Binder substitutions against a DprA winged helix domain

How can one small protein complement a surface that mixes charged, oily and polar side chains? This site, on a DprA winged helix domain-containing protein from Chloroflexota, combines an arginine-bearing N-terminal loop, helices carrying both hydrophobic and polar groups, and loops with glutamates. The binder is a 94-residue miniprotein.

Target sequence: MPRREWSRPFPEIKAQILRVLQTDTAHSSDTLVQATGLPFEDVISALRMLRHSGELDFEPEWAGEGVMSAAHNVRLREPNPSSQDH

Starting binder sequence: SRITVRLTPRGDRVTVRIESRDPSDRPVLRGLAEFAADYIEDYLDLNVSVEENPDGSITITVEVPESKIREAERVLADFFRRQPVGRIEVYIEN

All structures here are models, so every effect on binding is a prediction, not a measurement. Each variant makes substitutions in the working design, the best binder up to that point, and is compared with it.

1. What does F79T do in the binder's second helix? The variant is a far better predicted binder and becomes the working design. Phe79 lies against target His52, and Thr79 keeps that contact while adding a hydrogen bond. Binder Phe35 also reaches His52, and binder Tyr43 gains target Phe10 and Glu55. A small hydroxyl-bearing side chain probably suits the polar imidazole and lets neighbouring residues settle closer.

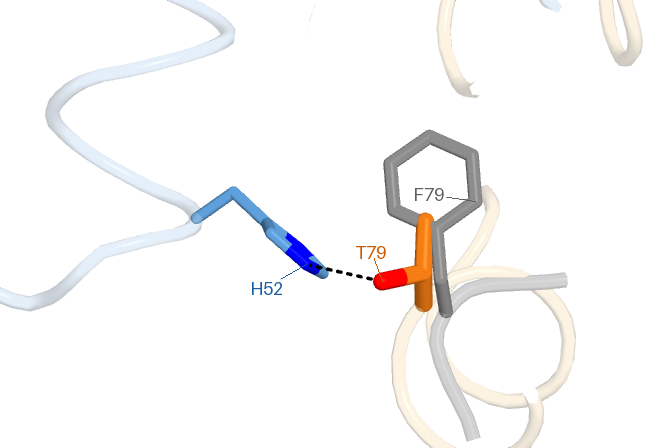
F79T beside target His52, with the old side chain gray, the new one orange and target residues blue. Only one of the repeated predictions is pictured each time, with dashes for its possible hydrogen bonds; the discussion ignores those that don't recur across predictions.

2. How does E34Q, in the first helix, fare? It outperforms the working design in silico and is kept. Glu34 only grazes the target's Met1 through Arg4, whereas Gln34 rests against Arg3. The glutamate makes no salt bridge here despite the nearby arginines, so a neutral amide of similar length may be easier to bury against this loop.

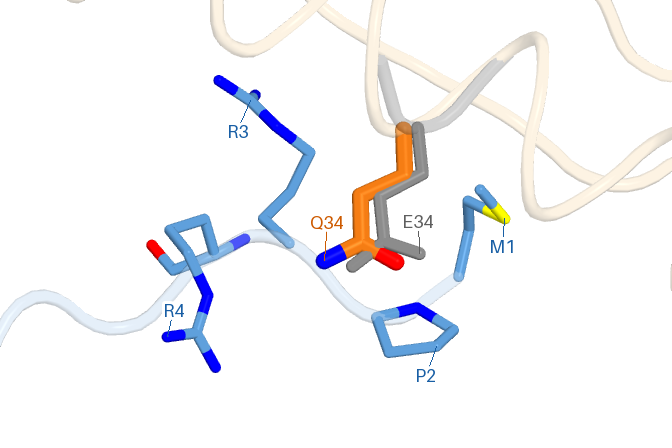
E34Q with target Met1, Pro2, Arg3 and Arg4.

3. What follows from V85I, in the loop after the second helix? Predicted binding is essentially unchanged, and Val85 stays. Both side chains lean on target Glu65, so the extra carbon apparently finds little more to cover beside this charged residue.

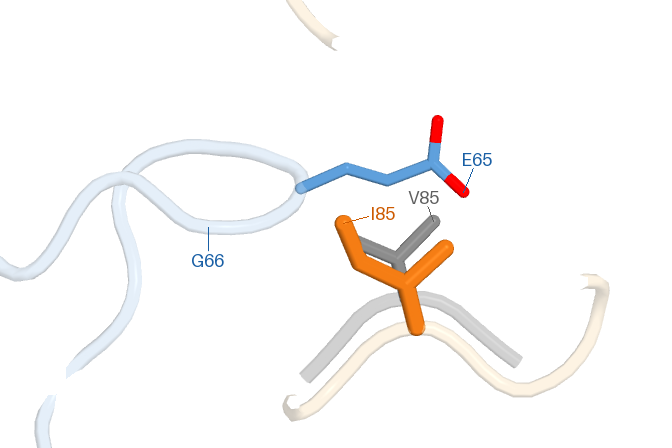
V85I with target Glu65 and Gly66.

4. Does E41Q, in the first helix, change the prediction? The variant scores about level with the working design and is not adopted. Glu41 forms a salt bridge with target Arg3, while Gln41 hardly reaches it. That bridge seems dispensable, perhaps because binder Asp38 also offers an acid to this stretch of the target.

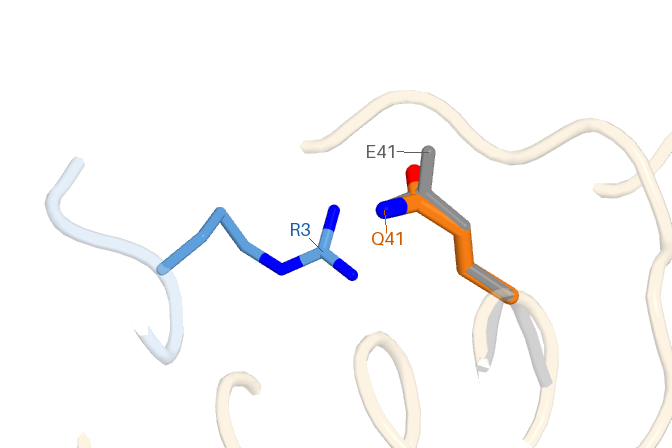
E41Q beside target Arg3.

5. What is the effect of D78N in the second helix? The modelled interface holds steady, and Asp78 is retained. The aspartate only brushes target His52, and the asparagine only brushes His52 and target Asp85. So far out on the rim, the charge appears to matter little.

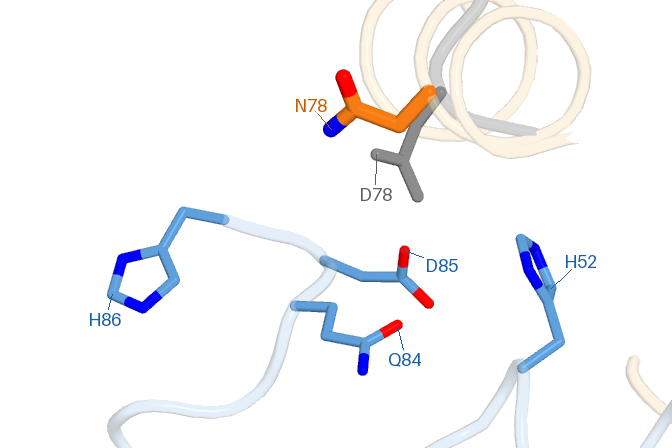
D78N with target His52, Gln84, Asp85 and His86.

6. How does Q34W+Y39Q+V85Y, spanning the first helix and a loop, compare? It is a far poorer predicted binder and is dropped. In the working design, Gln34 meets target Arg3, Tyr39 covers Met49, His52 and Ser53, and Val85 meets Glu65. The variant cannot be placed reliably on the target, so its contacts are unknown. Removing a central ring or crowding the edges with new ones could each be responsible.

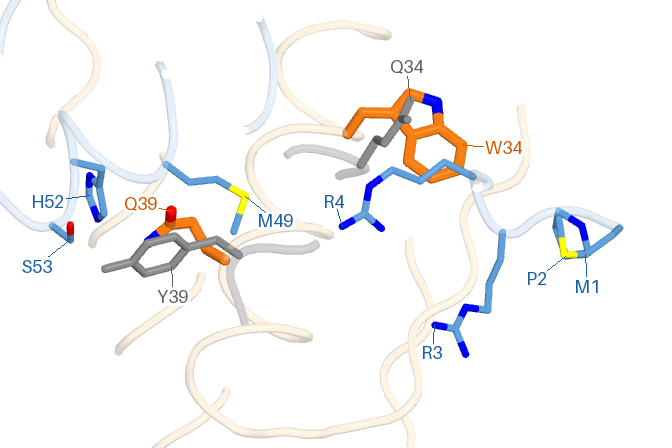
Q34W and Y39Q, two of the three substitutions, with target Met1 through Arg4, Met49, His52 and Ser53.

7. What happens with Y43T+T79S+R82N, across both helices? The modelled interface deteriorates sharply, and the variant is discarded. Tyr43 touches target Phe10 and hydrogen-bonds to Ser53 and Glu55, but Thr43 makes no lasting contact. Ser79 loses threonine's hydrogen bond to target His52, and Asn82 still touches that histidine but lacks arginine's bond to its backbone. Binder Asp38 also lets go of target Arg4. All three replacements are smaller, and the loss probably reflects reduced reach, though it cannot be assigned to any one.

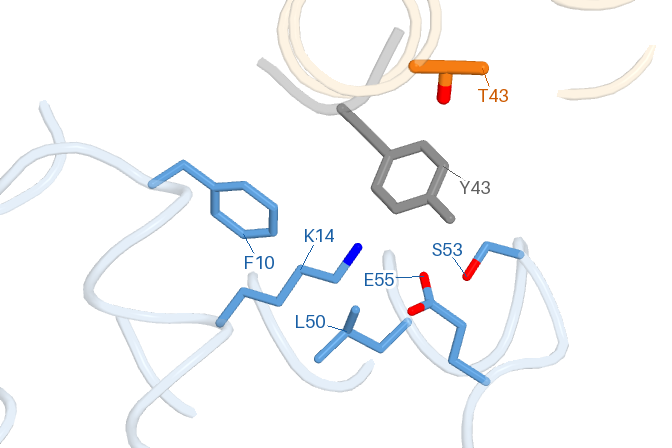
Y43T, one of the three substitutions, with target Phe10, Lys14, Leu50, Ser53 and Glu55.

8. Where does D78S, in the second helix, leave the design? Predicted binding stays about the same, so the working design stands. Serine, like aspartate, only skims target His52, again suggesting that position 78 contributes little.

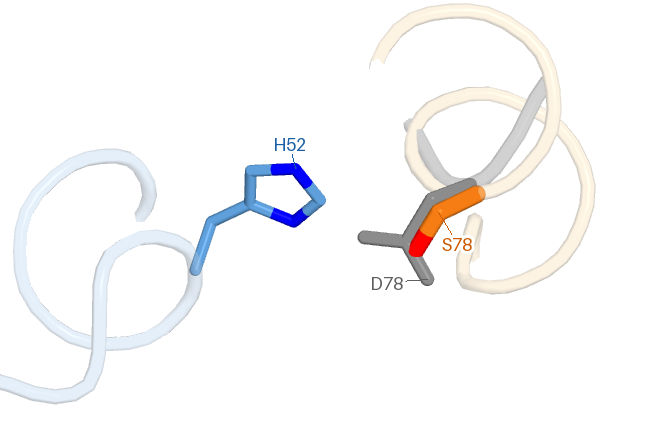
D78S beside target His52.

9. What comes of D42H+V50L+R82H, in both helices and the third strand? This is a better predicted binder, and all three substitutions are carried forward. His42 exchanges aspartate's hydrogen bond and contact with target Trp6 for contact with Met49, while keeping Phe10. Leu50 touches target Arg3 as well as the Met1 that valine reached, and binder Gln34 gains Met1 and a hydrogen bond to the Pro2 backbone. There are costs: His82 gives up arginine's bond to the target His52 backbone, binder Tyr43 loses its bond to Ser53, and binder Asp25 approaches the like-charged target Glu65. Better coverage of hydrophobic groups may outweigh these, but no substitution is tested alone.

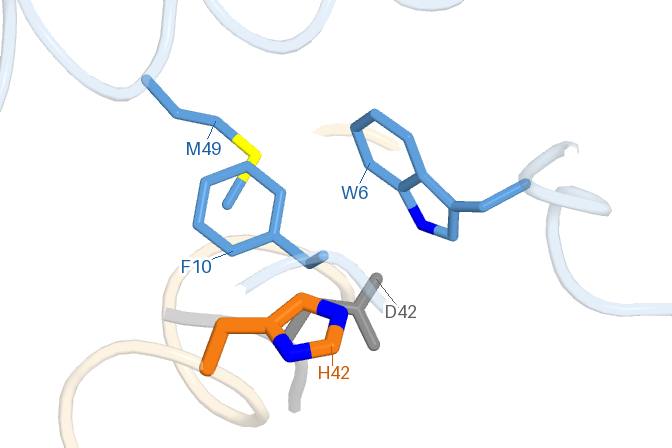
D42H, one of the three substitutions, with target Trp6, Phe10 and Met49.

10. How does the design respond to L50R+E52R+I58T, in its third and fourth strands? It underperforms in silico, and the substitutions are set aside. Leu50, Glu52 and Ile58 all lie against target Met1. Arg50 and Arg52 barely reach it, Thr58 has no stable contact, and binder Arg30 and Gln34 lose Met1 too. The likely cause is a less oily cradle for the methionine, possibly with added repulsion from target Arg3.

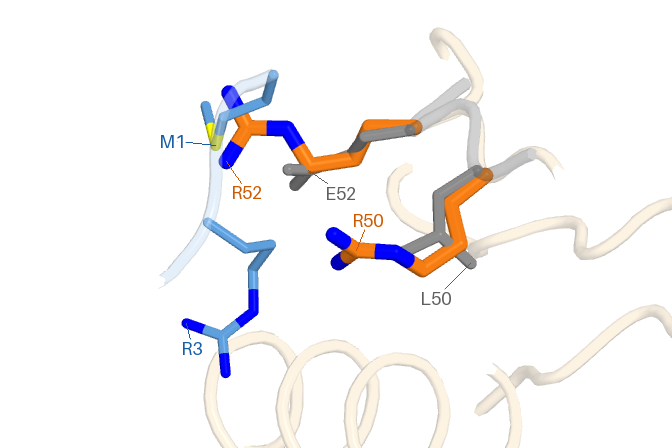
L50R and E52R, two of the three substitutions, with target Met1 and Arg3.

11. What does A37F+E41V+E52D, in the first helix and third strand, bring? The variant scores below the working design in the predictions and is not kept. Phe37 touches target Arg3 as alanine does, Val41 abandons the salt bridge to Arg3, and the shorter Asp52 slips away from target Met1. Binder Gln34 also loses its bond to the target Pro2 backbone. Since E41Q removes that bridge without evident cost, a disturbed fit around the N-terminal loop is a likelier explanation than charge alone.

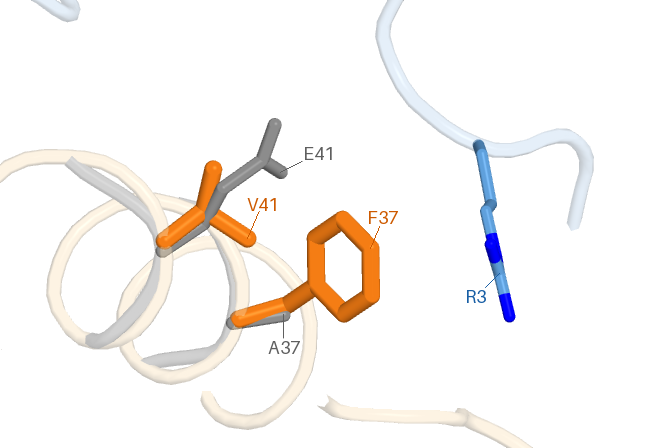
A37F and E41V, two of the three substitutions, beside target Arg3.

12. Does E52K, in the third strand, make a difference? Predicted binding shows no clear change, and Glu52 remains. Lysine lies against target Met1 just as glutamate does. With the charge reversed, the contact presumably comes from the carbon chain that both provide.

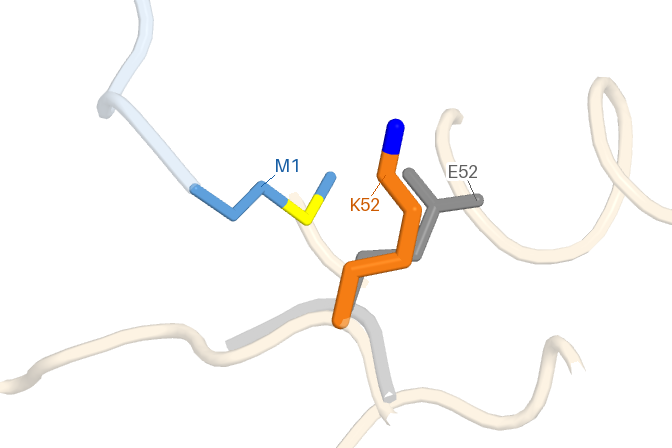
E52K beside target Met1.

13. How does D38T+E41W+H42Q, all in the first helix, turn out? It underperforms by a wide margin in silico and is rejected. Asp38 and Glu41 both form salt bridges with target Arg3. Thr38 keeps target Trp6 and Met49 and adds Arg4, but has no charge, while Trp41 merely grazes Arg4 and Trp6. Gln42 preserves histidine's contacts with target Phe10 and Met49, and binder Gln34 loses its bond to the Arg4 backbone. Leaving Arg3 without either acid is a plausible cause, though not an isolated one.

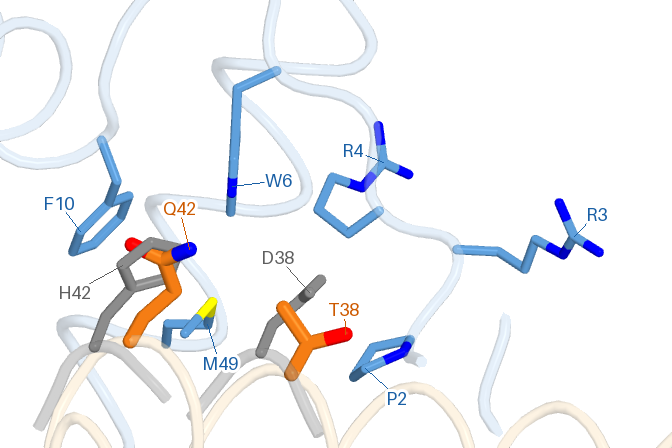
D38T and H42Q, two of the three substitutions, with target Pro2, Arg3, Arg4, Trp6, Phe10 and Met49.

14. What is the result of V28Y+Q34D+Y43L along the first helix? Predicted binding is much poorer, so the working design is unchanged. Tyr28 meets target Glu65 as valine does. The shorter Asp34 only grazes target Met1, giving up glutamine's bonds to the Pro2 and Arg4 backbone. Leu43 retains target Phe10 and Met49 but loses Ser53 and the hydrogen bond to Glu55. The backbone bond from binder Val48 to target Arg3 also disappears. Losing polar anchors in separate parts of the site probably adds up.

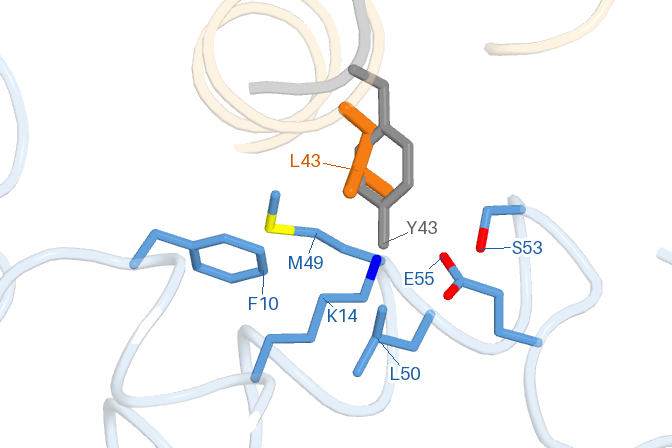
Y43L, one of the three substitutions, with target Phe10, Lys14, Met49, Leu50, Ser53 and Glu55.

15. What does T79F do to the second helix's part of the interface? The modelled interface deteriorates greatly, and Thr79 stays. Phenylalanine touches target His52 but cannot replace threonine's hydrogen bond. Binder Phe35 loses His52, Tyr39 loses target Ser53, and Val48 loses its bond to target Arg3. This mirrors the first variant and suggests that the bulky ring also holds other residues away from the target.

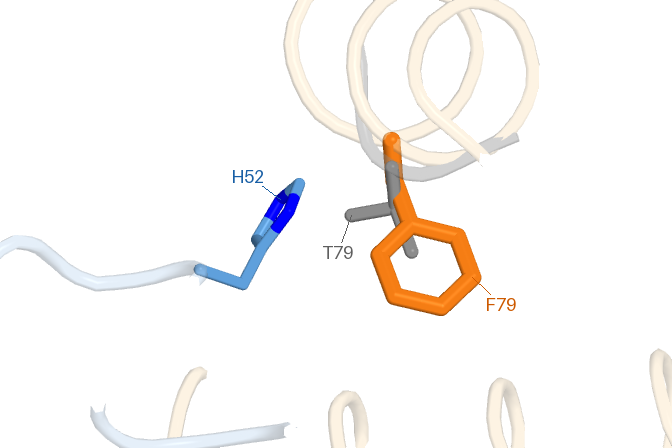
T79F beside target His52.

16. How does Y43T+I58F+H82N, in both helices and the fourth strand, perform? It scores far below the working design in silico and is dropped. Thr43 loses tyrosine's hold on target Phe10 and Glu55, only brushing Met49 and Ser53. Phe58 fails to maintain isoleucine's contact with target Met1, which binder Arg30 and Gln34 also lose. Asn82, like His82, scarcely touches target His52, so positions 43 and 58 are the likelier sources of the decline.

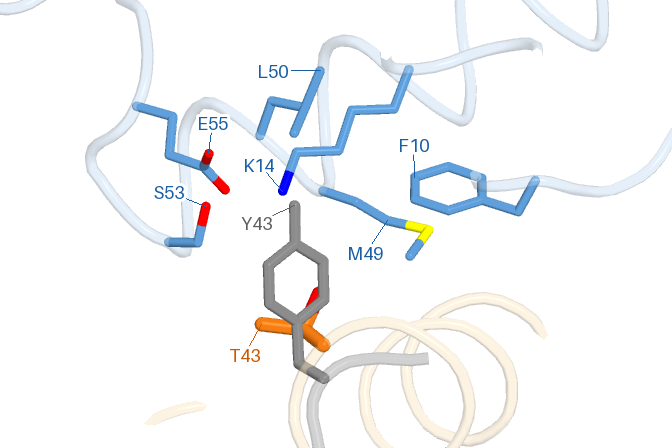
Y43T, one of the three substitutions, with target Phe10, Lys14, Met49, Leu50, Ser53 and Glu55.

17. What does D78Y do in the second helix? The variant is about equal as a predicted binder and is not adopted. Tyr78 rests against target His52, which aspartate only grazes, and binder Thr79 also nestles closer to it. The contacts do not explain why this brings no gain.

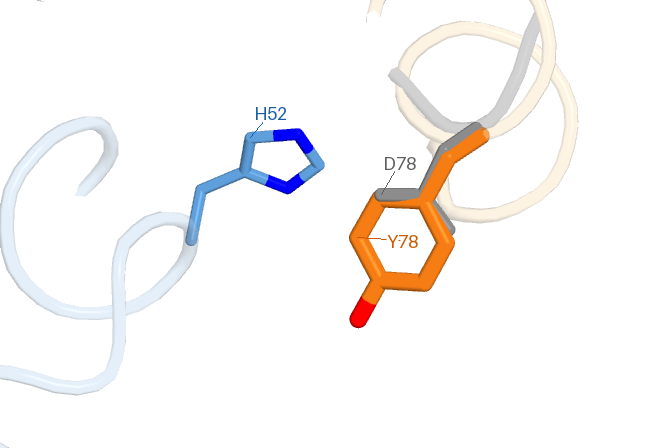
D78Y beside target His52.

The best design overall is variant 9, carrying E34Q+D42H+V50L+F79T+R82H. It is a far better predicted binder than the starting design, and its interface is modelled with confidence.

Final binder sequence: SRITVRLTPRGDRVTVRIESRDPSDRPVLRGLAQFAADYIEHYLDLNVSLEENPDGSITITVEVPESKIREAERVLADTFRHQPVGRIEVYIEN

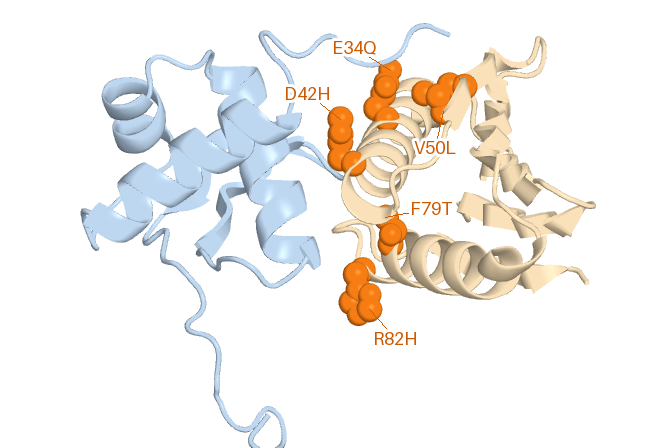
The final complex, with the target pale blue, the binder pale orange and side chains that differ from the start shown as orange spheres.

What, then, does this target want from a binder? The predictions most clearly favor a small hydrogen-bonding residue, threonine, at binder position 79 facing target His52, and a neutral glutamine at 34 along the target's N-terminal loop. Each is supported by a single substitution.

The remaining preferences are inferred from contacts and combined substitutions. The models favor aromatic binder residues Phe35, Tyr39, His42 and Tyr43 around target Met49 and its neighbours, with Tyr43 supplying both a ring for Phe10 and a hydroxyl for Glu55. They also favor aliphatic Leu50 and Ile58 around target Met1, and an acid facing target Arg3, with binder Asp38 apparently more important than Glu41.

Binder position 78 tolerates varied side chains, 52 accepts glutamate or lysine, and 85 accepts valine or isoleucine, all without predicted gain. The predictions argue against phenylalanine at 79 and, less directly, against replacing Tyr43 with a smaller residue, putting an acid at 34, dismantling the cradle for target Met1, or removing both acids from target Arg3.